Mutating a minibinder against a phage head-tail adaptor

The target was a phage head-tail adaptor from Paracoccaceae.

Target sequence: MIKADFYKPTITKGDYQEDILSWAHQFSSGVKTKTVTFKDILAAQQSVSDVSLLVYCRKNPNTMAIESNWQVELAGDRYEVNGIDANPSNRAEIILYCERVTP

Starting binder sequence: SDERNQRVLERLFGEGASDSRLHRMFRKRLNRILFRMVRAQIYAEPRGASKRALKRIKRKYAKEFIRALREAERELDEAERQ

Structure prediction before any mutation:
Amino acid sequence: MIKADFYKPTITKGDYQEDILSWAHQFSSGVKTKTVTFKDILAAQQSVSDVSLLVYCRKNPNTMAIESNWQVELAGDRYEVNGIDANPSNRAEIILYCERVTP
Amino acid sequence: SDERNQRVLERLFGEGASDSRLHRMFRKRLNRILFRMVRAQIYAEPRGASKRALKRIKRKYAKEFIRALREAERELDEAERQ
Repeated sequence: MIKADFYKPTITKGDYQEDILSWAHQFSSGVKTKTVTFKDILAAQQSVSDVSLLVYCRKNPNTMAIESNWQVELAGDRYEVNGIDANPSNRAEIILYCERVTP
Repeated sequence: SDERNQRVLERLFGEGASDSRLHRMFRKRLNRILFRMVRAQIYAEPRGASKRALKRIKRKYAKEFIRALREAERELDEAERQ
């Protein structure tokens, strides 16, 4: 289990009426992760490391509120939630399909 | 070939990769194909899919992924000539 922090995108108005994107912390949760690399789709090839992540979290009112476009921070890195599924092998879990956010 | 594919991946995902709109677009497109494959495999396993069936899913999405790599290569090369 790794601690993950979940952030919802929030649009507010700046001093000049411009839209400002900020990230509002919603909750923390313990999660399990699995790295997904291009070796998973291409045979016998060297790949860049840690390009994407599967995040497994328990269902509860907090995790059930997660949407695509939220971000999750864990182990010092930031990821964007691109997809959300129930775990077909464990009904108590959901799976987040996450892409690393590049600086 | 494998080396050609690796070069495109380094251009898009490597440490020194550009962050242009074109690079971001292809990174997202390639990740979508990868996630669609992984999702298909995750759903097939508890329904009794054999190892052979899982490899078939991989081969199907690998073809789509390689086509996207070729398109990315062409578009990135074109942009660099400008």

All structures and binding outcomes described here were predicted by computation, and none was measured.

1. The first trial, Y43->L/F65->Y, was predicted to impair binding severely. In the starting binder, Y43 hydrogen-bonded to the backbone of target A86 and leaned on P88, while binder F65 nestled among target F38, I41 and L42. The variant could not be placed reliably. A lost hydrogen bond or a hydroxyl in a greasy patch might explain that, and the starting design remained the incumbent.

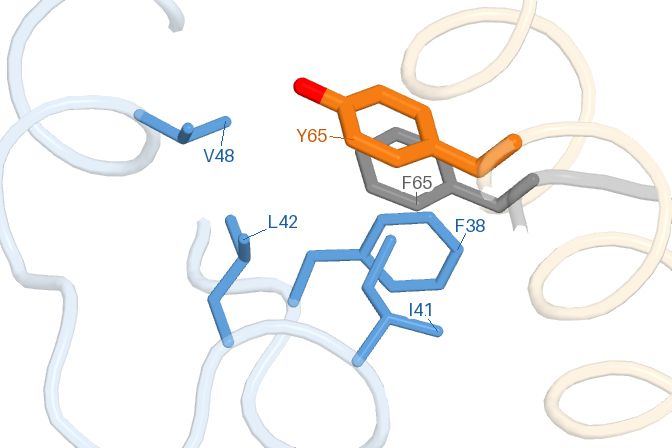
Binder mutation F65->Y beside target F38, I41 and L42, with the old side chain gray, the new one orange and target residues blue. Here and below, any dashes link polar atoms that lie close in one sampled model; the text counts only contacts that most of the models share.

2. With I33->L/F35->L, computed binding went down sharply, and both mutations were discarded. Binder I33 had only grazed target I41, whereas binder F35 lay against target S52, Y97 and C98. No dependable complex emerged, but the old contacts made losing the aromatic ring the likelier cause.

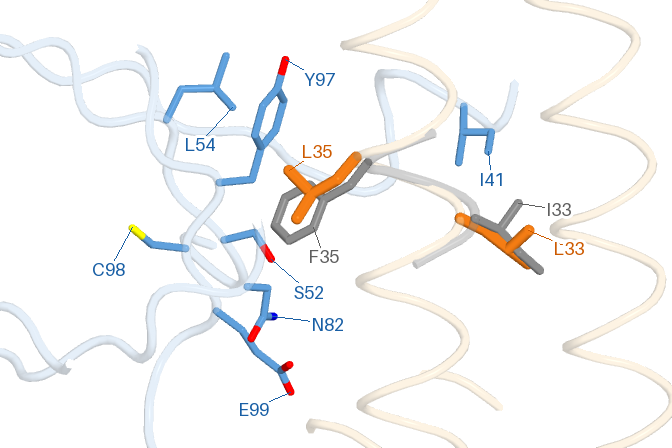
I33->L/F35->L laid onto the incumbent's pose, near target I41, S52, Y97 and C98.

3. R39->D/K58->L made the design far less likely to bind, by the model, and the incumbent stayed. Binder R39 had formed a salt bridge with target D85 and rested on Y97; binder K58 had touched target I41. The variant's position was uncertain, though a short acid facing D85 would plausibly turn attraction into repulsion.

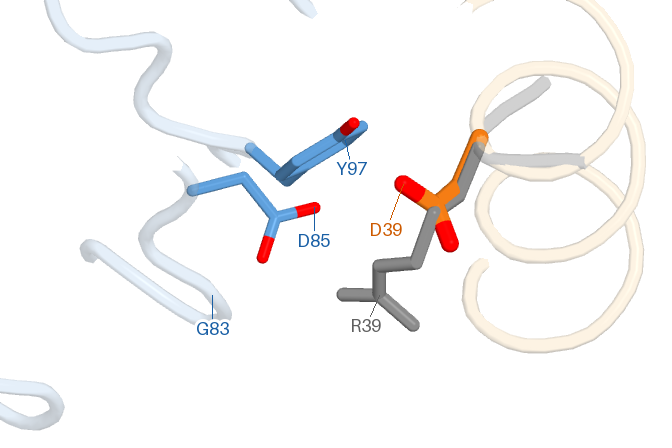
R39->D superimposed on the incumbent's pose, with target D85 and Y97.

4. L9->F/N31->D was expected to hurt badly and was not kept. Binder L9 had contacted target F38, and binder N31 had hydrogen-bonded to target S52 and E99. With no trustworthy arrangement to inspect, crowding at F38 and a negative charge beside E99 both remained possible explanations.

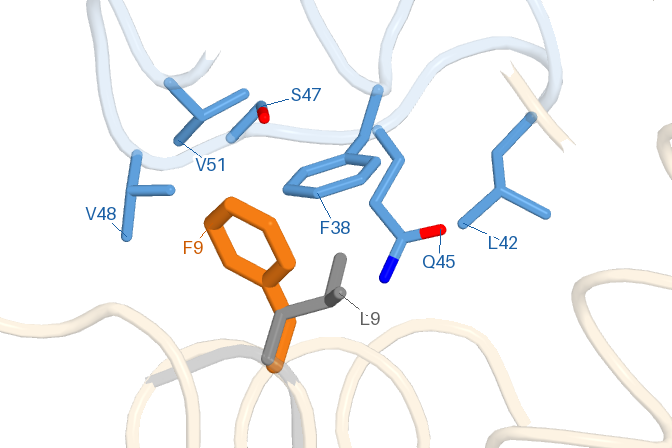
L9->F overlaid on the incumbent's pose, among target F38, L42 and V48.

5. E10->Y/F13->V was predicted to improve binding and gave a new incumbent. Binder E10 had touched target V48, but the tyrosine found no lasting partner. The smaller binder V13 kept target F38 and V48 while giving up V51, and binder L30 now reached F38 too. Repacking around F38 may have helped, though neither mutation was tested alone.

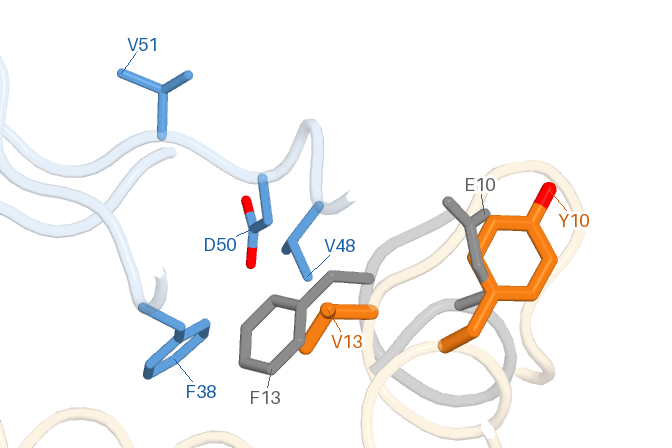
E10->Y/F13->V with target F38, V48 and V51.

6. Computed binding fell steeply with F35->Y/F65->H, leaving the incumbent in place. Binder F35 had sat against target S52, N82, Y97 and C98, and binder F65 against target F38, I41 and L42. The model found no convincing fit for the variant. Both replacements kept a ring but added polar atoms, which can be costly to bury without hydrogen-bond partners.

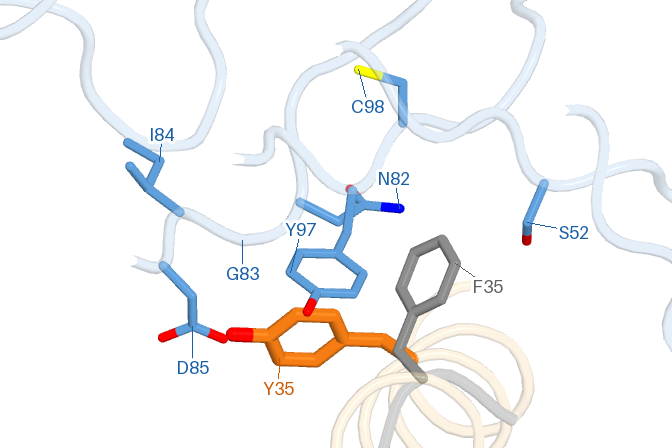
F35->Y beside target S52, N82, Y97 and C98.

7. Q6->E/N31->S was predicted to diminish binding, so it was dropped. Binder Q6 had rested on target Q45; the glutamate hydrogen-bonded to that residue's backbone and touched A44. At binder position 31, serine traded a hydrogen bond to target S52 for one to E99 and lost contact with F38. The new hydrogen bonds apparently did not repay what was given up.

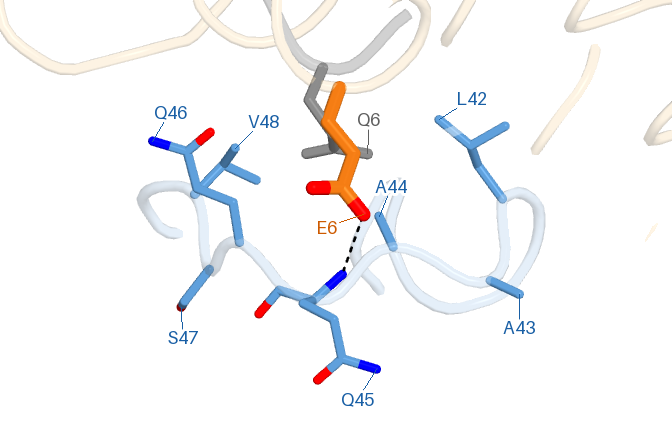
Q6->E near target A44, Q45 and Q46.

8. Y10->E/M37->F/P46->A/Y61->S was expected to help, and all four mutations were carried forward. Binder F37 covered target D40 and I41 as methionine had, and binder A46 kept proline's contact with target P88. On the binder, position 10 still lacked a steady partner and position 61 still only brushed target I41, while binder V38 gained target V36. A broader side chain at 37 or a more helix-friendly one at 46 might have contributed, but the contacts singled out neither.

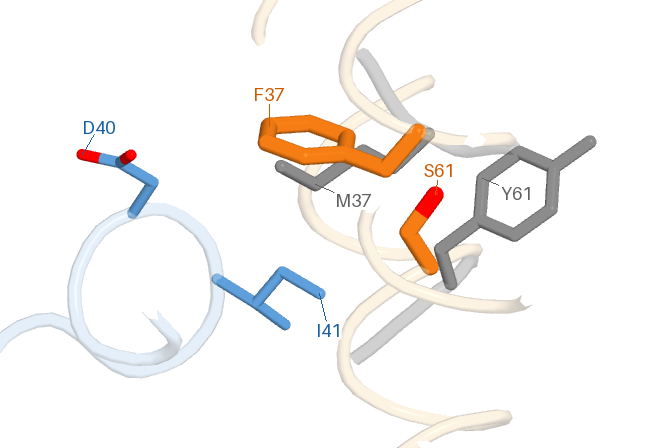
M37->F/Y61->S with target D40 and I41.

9. After V13->F/Y43->K, the design was less likely to bind, by the model, and the incumbent held. Binder F13 kept target F38 and V48 but lacked valine's contact with D50 and its backbone hydrogen bond to S49. Binder K43 let go of target P88, where tyrosine had rested. Binder L30 and V38 also parted from target F38 and V36, respectively, so either mutation could have been responsible.

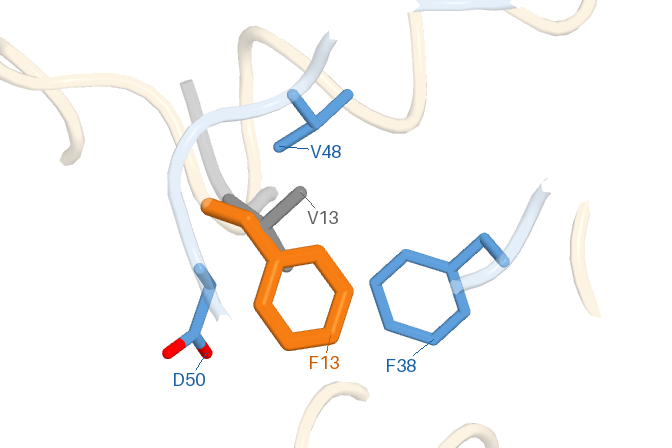
V13->F beside target F38, V48 and D50.

10. V13->L/F35->N/I66->R/L69->F was predicted to impair binding greatly and was rejected. Binder V13 had contacted target F38, V48 and D50; binder I66 had pressed on target L42, which binder L69 scarcely reached. The new contacts could not be established. Removing binder F35's ring from target Y97 and its neighbours was one plausible cause, and putting a charge against L42 was another.

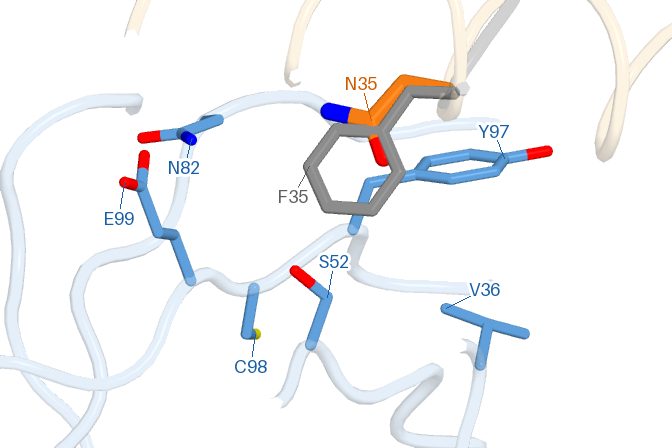
F35->N laid onto the incumbent's pose, with target S52, N82, Y97 and C98.

11. Computed binding went up with E10->H/N31->L, which became the incumbent. Binder position 10 had no stable contact before or after. Binder L31 gave up asparagine's hydrogen bond to target S52 but stayed against E99. That bond therefore seemed dispensable, perhaps because leucine could lie along the nonpolar stem of the glutamate.

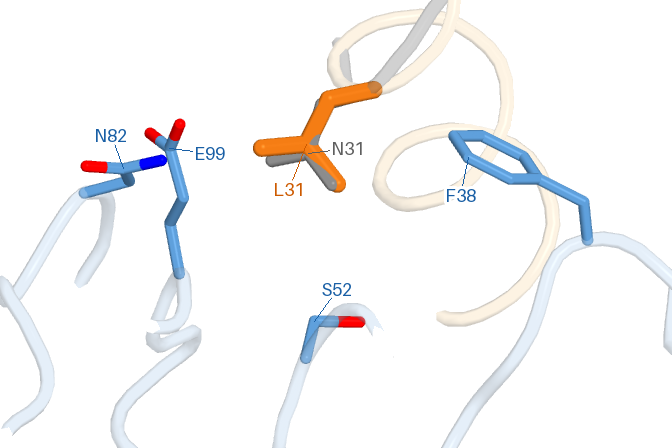
N31->L among target F38, S52 and E99.

12. R39->K/I42->D was expected to hurt a great deal and was set aside. Binder K39 preserved the salt bridge to target D85 but lost arginine's contact with Y97. Binder D42 paired with target K34, abandoning isoleucine's hold on P88 and I95. The bridge to target E99 passed from binder K28 to R27, and binder L31 gained target F38, while binder F35 and V38 lost target C98 and L54, respectively. Charge pairs seemed a poor substitute for the lost packing.

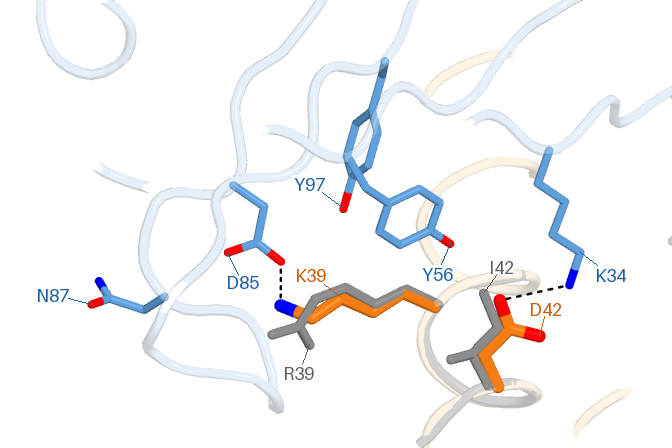
R39->K/I42->D near target K34, D85 and Y97, with the old binder laid onto the new pose.

13. By the model, L31->F/R39->P left the design much less likely to bind, so the incumbent stood. Binder L31 had touched target E99, and binder R39 had engaged target D85 and Y97. No reliable placement was found. Proline removed the charge and probably disturbed the binder's second helix, while phenylalanine may have been too bulky.

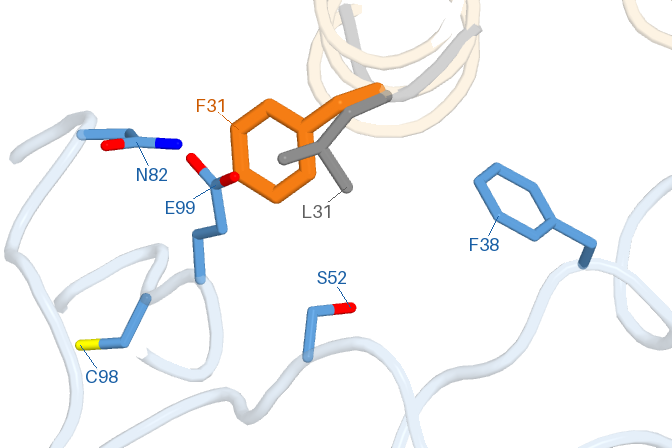
L31->F superimposed on the incumbent's pose, beside target F38, S52 and E99.

14. L9->F/F37->L was predicted to diminish binding and was not adopted. Binder position 9 moved from target F38 to L42 and V48, and binder L37 lost the ring's contacts with target D40 and I41. The binder shifted: its V13 and L30 left target F38, with V13 gaining V51, its L34 exchanged target T37 for V36, and its R27 paired with target E99. A looser enclosure of F38 may have outweighed the gains.

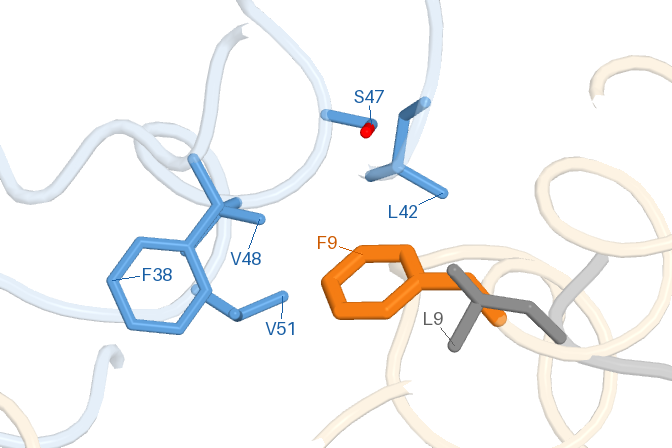
L9->F with target F38, L42 and V48.

15. V13->F/F65->L was predicted to boost binding, and the variant took over as incumbent. Binder F13 added target V51 to valine's F38 and V48, while binder L65 kept target F38, I41 and L42. Binder Q6 gained hydrogen bonds to target S47 and the Q46 backbone, although binder S61 slipped off target I41. Since V13->F had also appeared in the unfavorable trial 9, its outcome seemed to depend on the accompanying residues.

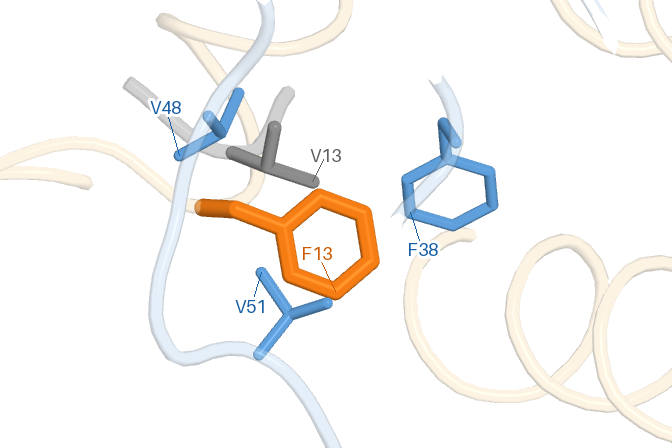
V13->F beside target F38, V48 and V51.

16. With L30->T/L34->V, computed binding went down, and the incumbent was retained. Binder T30 still touched target F38, but binder V34 reached only F38, where leucine had also spanned target V36, T37 and I41. Binder Q6 lost its hold on target Q46 and S47. Shorter, beta-branched side chains probably filled the space less well and suited the helix less.

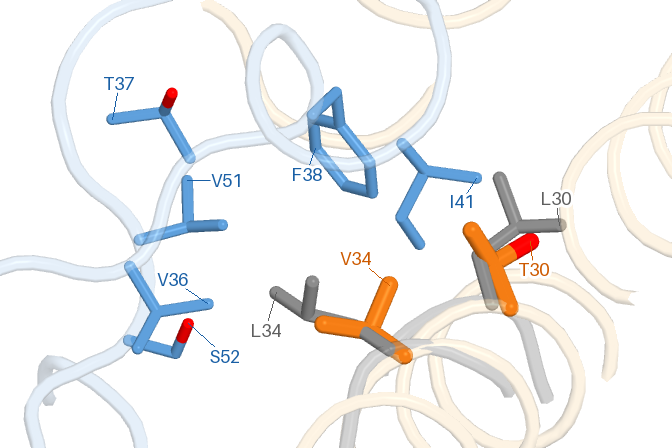
L30->T/L34->V among target V36, T37, F38 and I41.

The best design overall came from trial 15. It differed from the start by E10->H/N31->L/M37->F/P46->A/Y61->S/F65->L and was predicted to bind far better, with a confidently modelled interface.

Final binder sequence: SDERNQRVLHRLFGEGASDSRLHRMFRKRLLRILFRFVRAQIYAEARGASKRALKRIKRKSAKELIRALREAERELDEAERQ

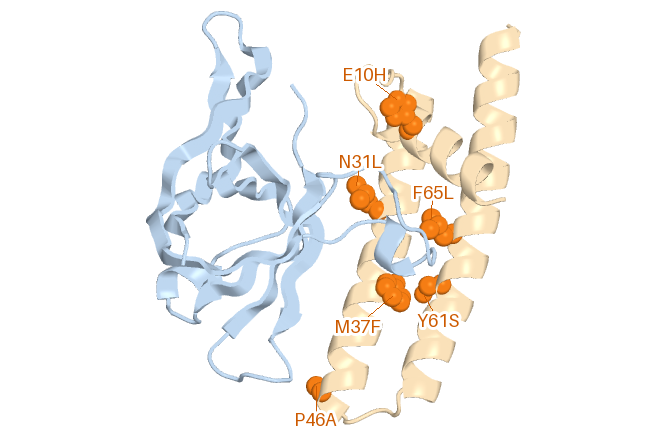
The final complex, with the target pale blue, the binder pale orange and side chains that differ from the start as orange spheres.

The predictions favored a hydrophobic enclosure of target F38, I41 and L42, built from binder L9, F13, L30, L34, F37, L65 and I66. Position 13 accepted valine or phenylalanine, and position 65 phenylalanine or leucine. Along the target's strands, they favored a second helix offering leucine at 31 against target E99, phenylalanine at 35 against Y97, arginine at 39 for D85 and Y97, and nonpolar residues at 38 and 42 for L54 and I95. Binder Y43 on target P88, Q6 bonded to target Q46 and S47, and K28 paired with target E99 extended the interface.

Although mutations were never tried singly, the predictions argued against replacing binder F35, R39 or Y43, shortening L34, enlarging L9, or placing acids at 31, 39 or 42 or polar rings at 65. They generally favored preserving nonpolar packing over trading it for new hydrogen bonds or salt bridges.